# Minibinder changes against a bacterial cupin domain-containing protein

Target, a bacterial cupin domain-containing protein: MRMFLVAAMLGLTPAAYAQQHLPPDPMFCNPESYEYDAVAAAPYSHRVLFEDEHVRVLEINLPPQTTEPIHIHALPSVILGETGGKGAKFRYTQYRMDDGKFVEVSHNDVEPTEGFRTVWSGPEGPHSISNIGSVPVKFMRIETKPESCAR

Starting binder: MKKEVRLKFEIDSESILPMTLDEAEYLVRVLKRVLKRLPDNPDDDSIKWLKEIIEQIIEQMGKVLDEVKEKQR

Co-folded model of the target and the binder:
């Protein structure tokens, strides 16, 4: 699990509090309107199963030996599904924007074990998954929108 | 300054990072609304599976939230 600072006694700091109480913003309420949103930037691996003013549910499916365009997930989400066992391997690469260009910060190769997983994730900055295995990388994400998006 | 309550929620052997109480409560509210808007008898296997998982999340998280709220009374 690599996405969030665990809230401590000072977990009500401005940064942590701001994530929970983000103002209304098209990026959060209508995320596909942003260039680097997962659906906008990586539409072939991200299908919208359901979307309303509270949530966006995505189905992720990345075939073997393919690599996603760089994208973000601006909303915190539940990530769920099973990608694991024989032939499952992917590379997760994180980027930062530097002078208008994405620069790799790190990458990790993951060989997930077989089993169903449910993970609570905060926002993810620029990243890309490369499926370097022999089976599809499959997940679903239940992205939660700020309460302010639902008048 | 209040100490933030963190919950660990599990559906399986590798479930989730701890969430705050506020995040968990909001997730359950959102999921209950999503469940109402999904088809009762879906044709799509992904939607059928999604409904089943949402039901499990609501049930398991609901139990944890009820326990936390009882202790806070």
């Amino acid at each position: 699990m690599r996405m969030f600072l665990v809230a401590a006694m000072l977990g009500l700091t401005p940064a942590a509090y701001a994530q929970q109480h983000l103002p209304p913003d098209p990026m959060f309420c209508n995320p596909e309107s942003y260039e680097y949103d997962a659906v906008a930037a990586a539409p072939y691996s991200h299908r919208v199963l359901f979307e309303d003013e509270h949530v966006r549910v995505l189905e992720i499916n990345l075939p073997p030996q393919t690599t996603e365009p760089i994208h973000i997930h601006a909303l915190p989400s539940v990530i769920l599904g099973e990608t694991g066992g024989k032939g499952a391997k992917f590379r997760y690469t994180q980027y930062r924007m530097d002078d208008g260009k994405f620069v790799e910060v790190s990458h990790n190769d993951v060989e997930p074990t077989e089993g169903f997983r449910t993970v609570w994730s905060g926002p993810e900055g620029p990243h890309s998954i490369s499926n370097i295995g022999s089976v599809p990388v499959k997940f679903m994400r239940i992205e939660t929108k700020p309460e302010s998006c639902a008048r | 300054m209040k100490k933030e309550v963190r919950l660990k929620f599990e559906i399986d052997s590798e479930s989730i990072l701890p969430m705050t109480l506020d995040e968990a409560e909001y997730l359950v509210r959102v999921l209950k609304r999503v469940l109402k808007r999904l088809p009762d008898n879906p044709d799509d296997d992904s939607i059928k599976w999604l409904k089943e998982i949402i039901e499990q999340i609501i049930e398991q998280m609901g139990k944890v939230l009820d326990e936390v709220k009882e202790k806070q009374r």

All structures and binding outcomes here were computed, and none was checked by experiment.

## D12G

The binder loop change D12G left predicted affinity about the same. D12 had only grazed target F116, and glycine made no lasting contact. Binder F9 and S13 gained contacts around target F116, while binder E14 lost its salt bridge to target R117. The starting binder remained the working design.

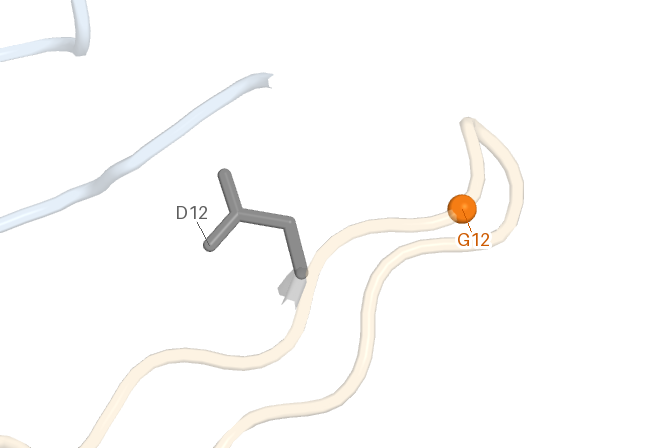
D12G, with the old binder overlaid on the new pose, the old residue gray and the new orange; target residues, blue in close-ups, were too distant to draw. Each close-up shows one of several predicted models, with close polar atoms joined by dashes; only those that persist from model to model count as bonds in the text.

## L50M/I53A

L50M/I53A, in helix 2, scored level with the working design and was not kept. Methionine left target V57 and I142 for L80, F116 and F139, retaining M140. The shorter A53 held target F116 but lost L80. The binder shifted, and the gains and losses may have balanced.

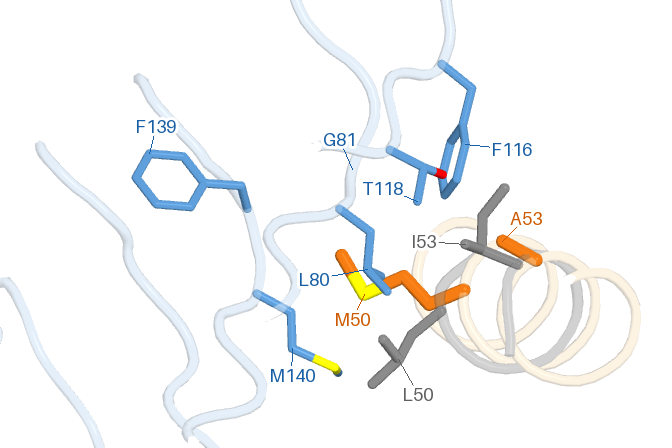
L50M/I53A near target L80, F116, F139 and M140, with the old binder overlaid.

## R6N/Y26Q

Predicted affinity fell with R6N/Y26Q, which was dropped. Position 6, in strand 1, had no stable target contact in either form. In helix 1, glutamine preserved tyrosine's hydrogen bond to the target K145 backbone but lost its packing against T144, K145 and E147. The missing ring was the likelier cause, though binder E14 also lost its salt bridge.

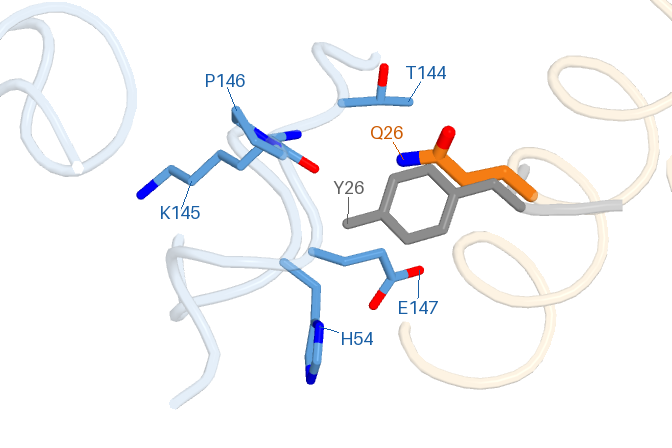
Y26Q beside target T144, K145 and E147.

## L17M/W49F

L17M/W49F scored above the working design and replaced it. In the binder loop, methionine packed against target W120, which leucine had only brushed. In helix 2, phenylalanine kept target L80, F116 and M140 while giving up G81. A flexible chain reaching the target indole, or a smaller ring fitting the hydrophobic patch, could each have helped.

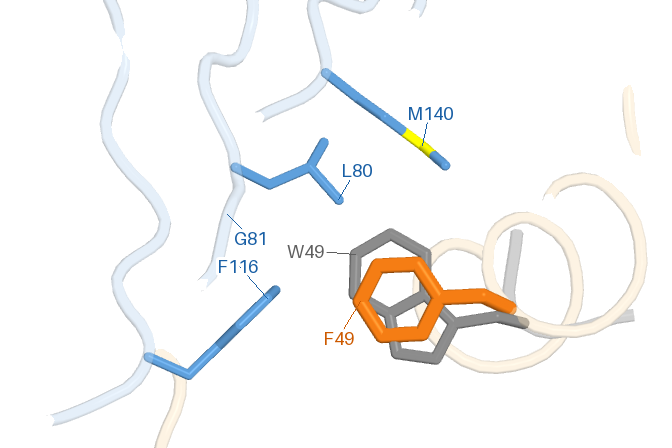
W49F among target L80, G81, F116 and M140.

## L27N/R33N

The helix 1 mutant L27N/R33N was a far poorer predicted binder and was discarded. N27 lay against target W120 instead of V78, N33 scarcely reached target H54, and the binder moved. A polar amide on a nonpolar surface and the loss of arginine's reach were both plausible costs.

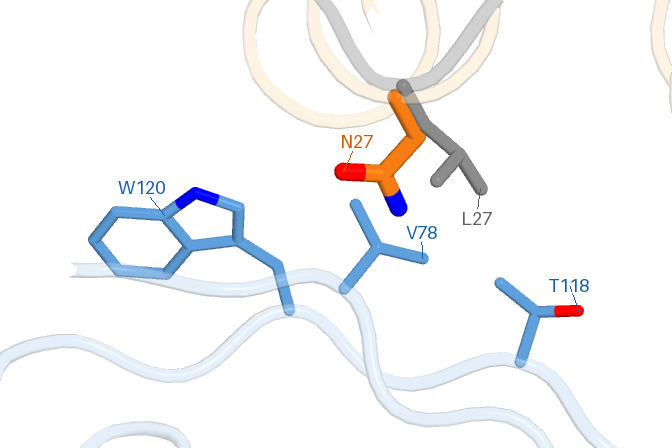
L27N near target V78, T118 and W120, with the old binder overlaid.

## S46T

S46T, in helix 2, scored below the working design, so serine stayed. Threonine still touched target L49 but lacked serine's hydrogen bond to target E59, and binder D44 lost its salt bridge to target R47. The added methyl group may have kept the hydroxyl from facing the carboxylate.

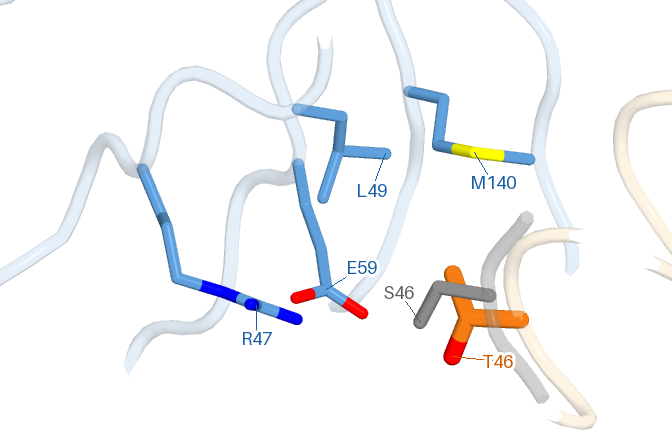
S46T with target R47, L49, E59 and M140.

## I16M/M17L

Predicted affinity hardly moved with I16M/M17L, which was not adopted. In strand 2, M16 formed a backbone hydrogen bond with target T118, where isoleucine had made no stable contact. L17 covered target T118 and V119 as well as W120. The added contacts did not explain the flat result.

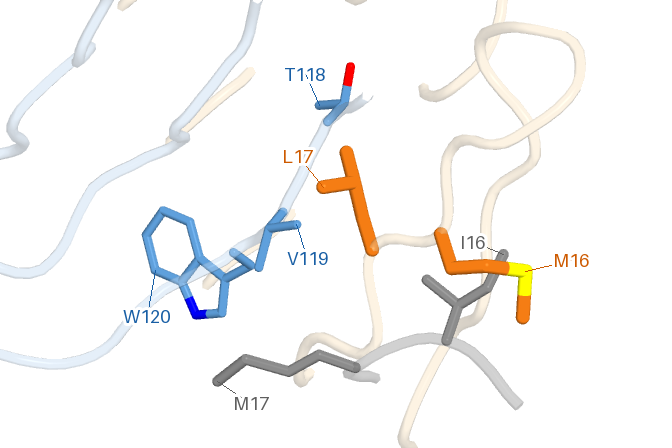
I16M/M17L along target T118, V119 and W120, with the old binder overlaid.

## L27F/R33M

L27F/R33M made a poorer predicted binder and was set aside. Phenylalanine extended from target V78 to I142 and T144, while methionine, like arginine, rested on target H54. The binder shifted, and its E23 came off target W120. The ring may have been too bulky for helix 1 to sit as before, though neither change was tested alone.

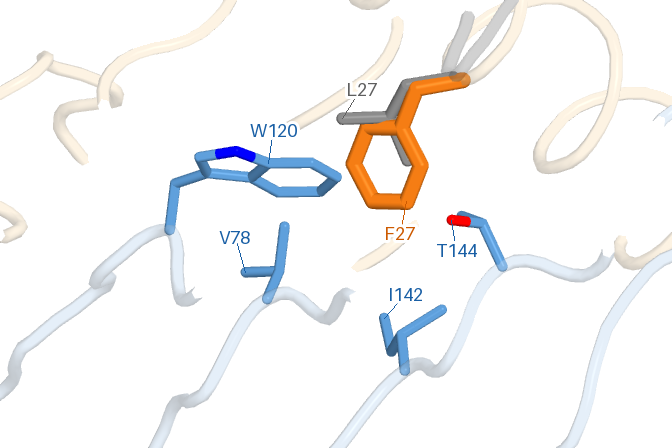
L27F among target V78, W120, I142 and T144.

## M19A/R29N

With M19A/R29N, predicted affinity fell sharply, and the working design stood. Alanine in strand 3 lost most of methionine's contact with target W120. Asparagine in helix 1, short and neutral, could not replace arginine's salt bridge to target E147. Either loss could have contributed.

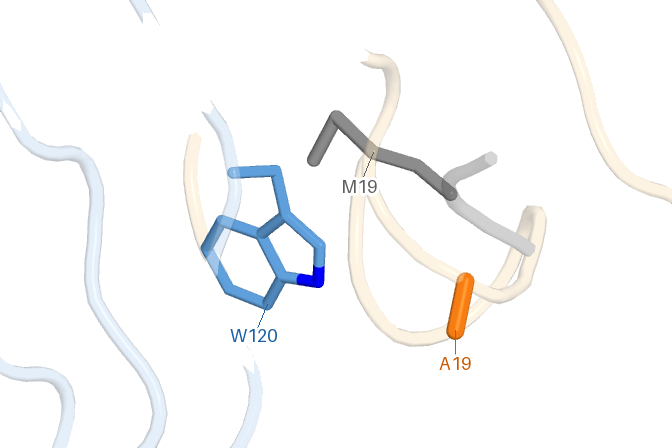
M19A beside target W120.

## L38Y

L38Y, in the loop after helix 1, scored far below the working design and was rejected. Both residues packed against target F50, and binder S46 lost contact with target L49. That small difference did not account for so large a fall, although the site may have lacked room for tyrosine.

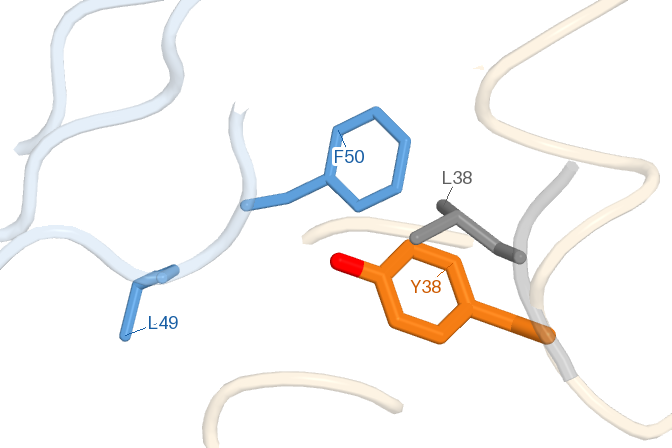
L38Y next to target L49 and F50.

## R33P/L50Q

R33P/L50Q was a much poorer predicted binder and went no further. Proline lost target H54, while glutamine traded target V57 and I142 for L80, keeping M140. The binder moved and lost salt bridges to target E53 and R47. Proline may have strained helix 1, and a polar amide probably suited the hydrophobic patch badly.

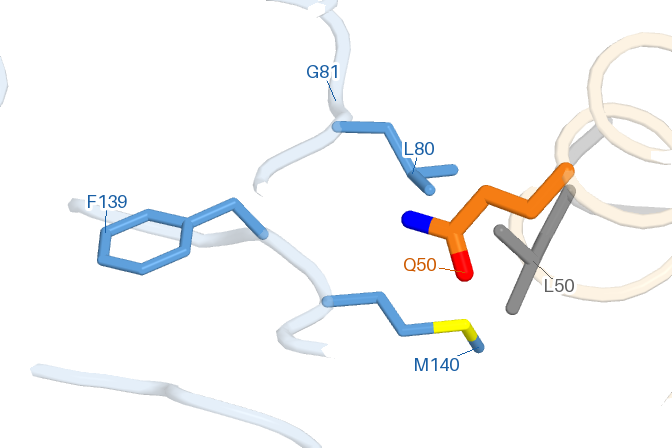
L50Q near target L80, F139 and M140, with the old binder overlaid.

## I16D/P18E

Predicted affinity rose with I16D/P18E, which became the working design. Unlike isoleucine, D16 formed backbone hydrogen bonds with target T118 and W120 and packed against V119. Position 18, in strand 3, only skimmed target W120 before and after. Better strand pairing was a plausible reason, but these were main-chain bonds, and either change could have promoted them.

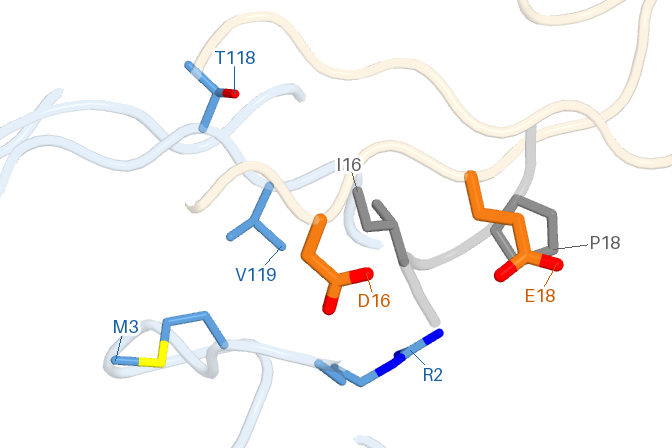
I16D/P18E near target R2, M3, T118 and V119, with the old binder overlaid.

## I11F/L50A

The mutant I11F/L50A scored below the working design and was dropped. In the loop, phenylalanine lost most of isoleucine's packing against target T118. Alanine kept target M140 but fell short of V57 and I142, although binder I54 picked up the latter. Thinner packing at either site could have explained the result.

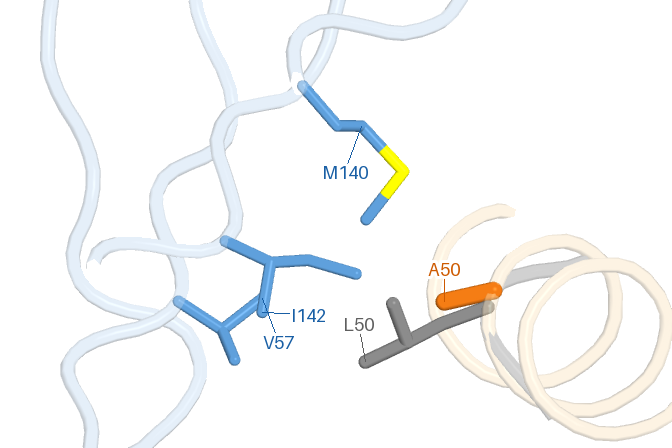
L50A facing target V57, M140 and I142.

## R37H

R37H, in helix 1, made little difference to predicted affinity, and arginine was retained. Histidine still lay against target F50 but lost the salt bridges to target D52 and E53. Those charge pairs apparently added little, perhaps because water competed for them.

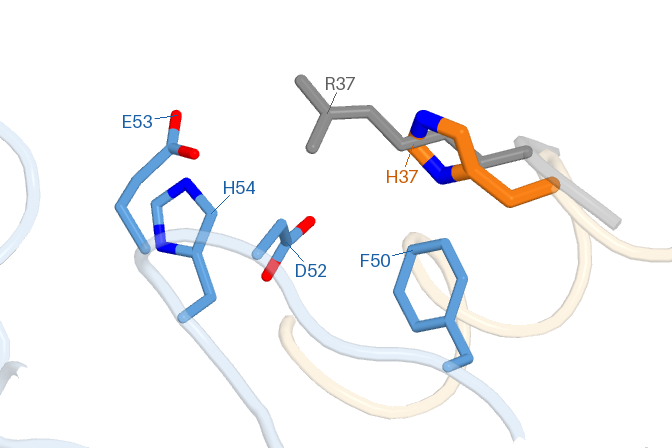
R37H with target F50, D52, E53 and H54.

## L27Y/R33P

L27Y/R33P lowered predicted affinity and was not carried forward. Tyrosine kept target V78, exchanged W120 for I142 and T144, and hydrogen-bonded to the V78 and I142 backbones. Proline lost arginine's hydrogen bond and packing with target H54. Ring bulk or a proline within the helix may have outweighed the new bonds.

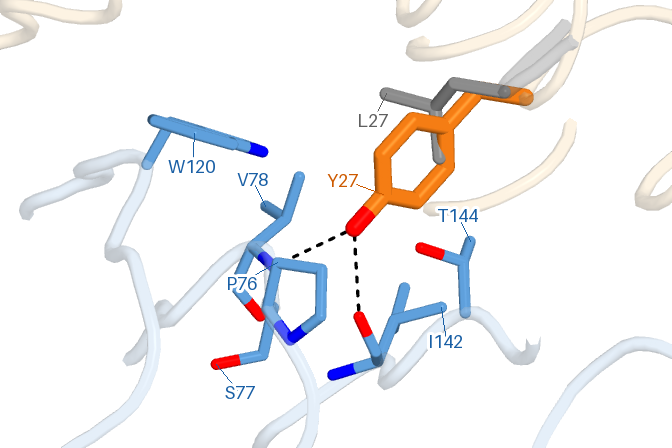
L27Y among target V78, W120, I142 and T144.

## M19G

Predicted affinity fell steeply with M19G, so methionine stayed. Glycine lost target W120 and merely grazed target T13. The binder shifted, its I11 and D16 lost contacts with target T118, and its E14 lost the salt bridge to target R117. This single change suggested that methionine helped hold the neighboring strand against the target.

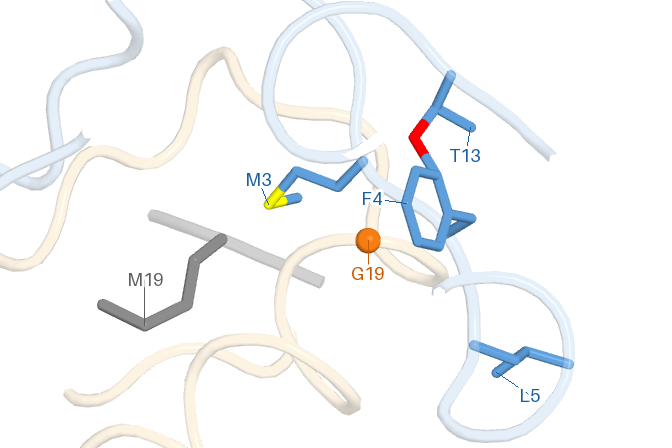
M19G near target M3, F4, L5 and T13, with the old binder overlaid.

## D12G

Made on the current working design, D12G gave a better predicted binder and was kept. Aspartate had brushed target F116, R117 and T118, and glycine brushed only F116. Its binder neighbors gained hydrogen bonds, I11 to target T118 and S13 to the target F116 backbone. Glycine's flexibility probably let the loop settle along the target strand. Since the same change was neutral earlier, its benefit appeared to depend on the changes adopted in between.

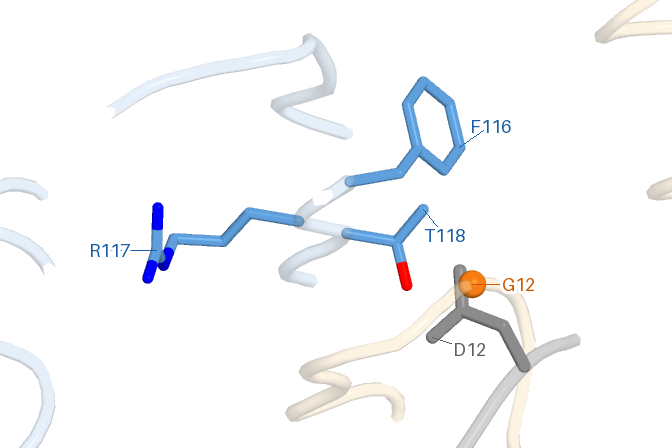
D12G beside target F116, R117 and T118.

## R33M/I53M

R33M/I53M scored about the same as the working design and was not taken up. M33 kept the packing against target H54 without arginine's hydrogen bond, and M53 covered target L80 and F116 as isoleucine had. Nonpolar contact seemed sufficient at both positions.

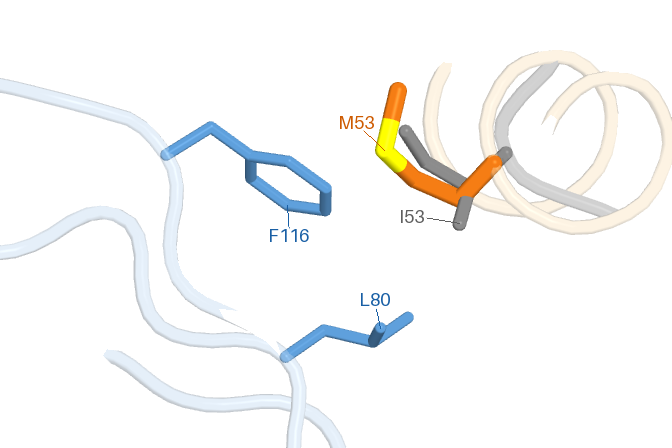
I53M against target L80 and F116.

## M19I/I57L

M19I/I57L was a poorer predicted binder and was discarded. Isoleucine still packed against target W120, but binder I11 lost its backbone hydrogen bond to target T118. Position 57, in helix 2, stayed peripheral, grazing target L80 and I142 instead of V78 and L80. A branched residue at 19 may have disturbed the strand pairing, though the changes were not separated.

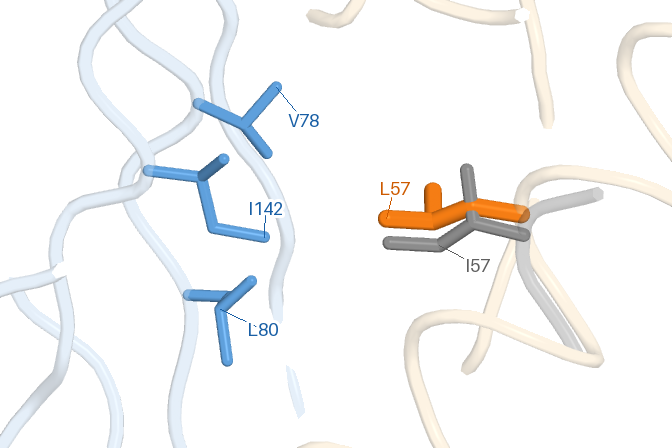
I57L near target V78, L80 and I142.

## D12G/I16D/L17M/P18E/W49F

The best design carried D12G/I16D/L17M/P18E/W49F. It scored far above the starting binder, and its interface was predicted with confidence.

Final binder: MKKEVRLKFEIGSESDMEMTLDEAEYLVRVLKRVLKRLPDNPDDDSIKFLKEIIEQIIEQMGKVLDEVKEKQR

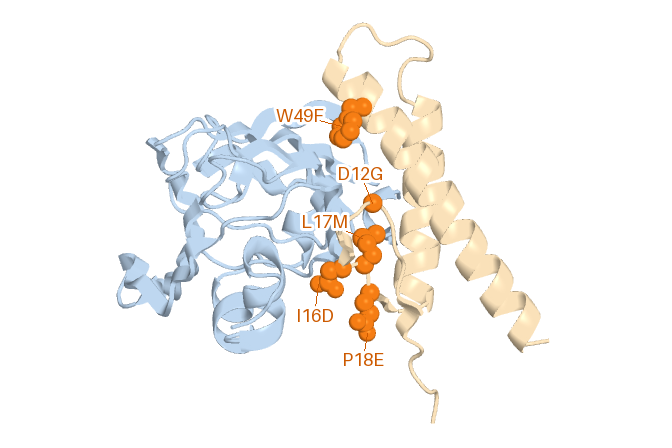
The final complex, with the target pale blue, the binder pale orange and the side chains that differ from the start as orange spheres.

## What the predictions favored

The predictions favored pairing binder residues 11 to 16 with the target strand from F116 to W120, largely through backbone hydrogen bonds. Glycine at 12 helped in a design that already carried D16, M17, E18 and F49. Binder M17 and M19 covered target W120. Leucine was tolerated at 17, but every mutant that replaced M19 scored lower.

On the binder helices, the favored residues were leucine at 27 against target V78, phenylalanine at 49 against target F116 and M140, and leucine or possibly methionine at 50 against the patch around target M140. Binder Y26 and R29 near target E147 appeared worth keeping, although, like the three positions above, they were changed only in double mutants. Single changes supported L38 against target F50 and S46 bonded to target E59. There was more freedom at binder positions 33 (methionine), 37 (histidine) and 53 (alanine or methionine).

The predictions disfavored glycine at binder position 19, tyrosine at 38 and threonine at 46. They also went against mutants carrying asparagine or an aromatic ring at 27, proline at 33, or alanine or glutamine at 50, even when new contacts formed.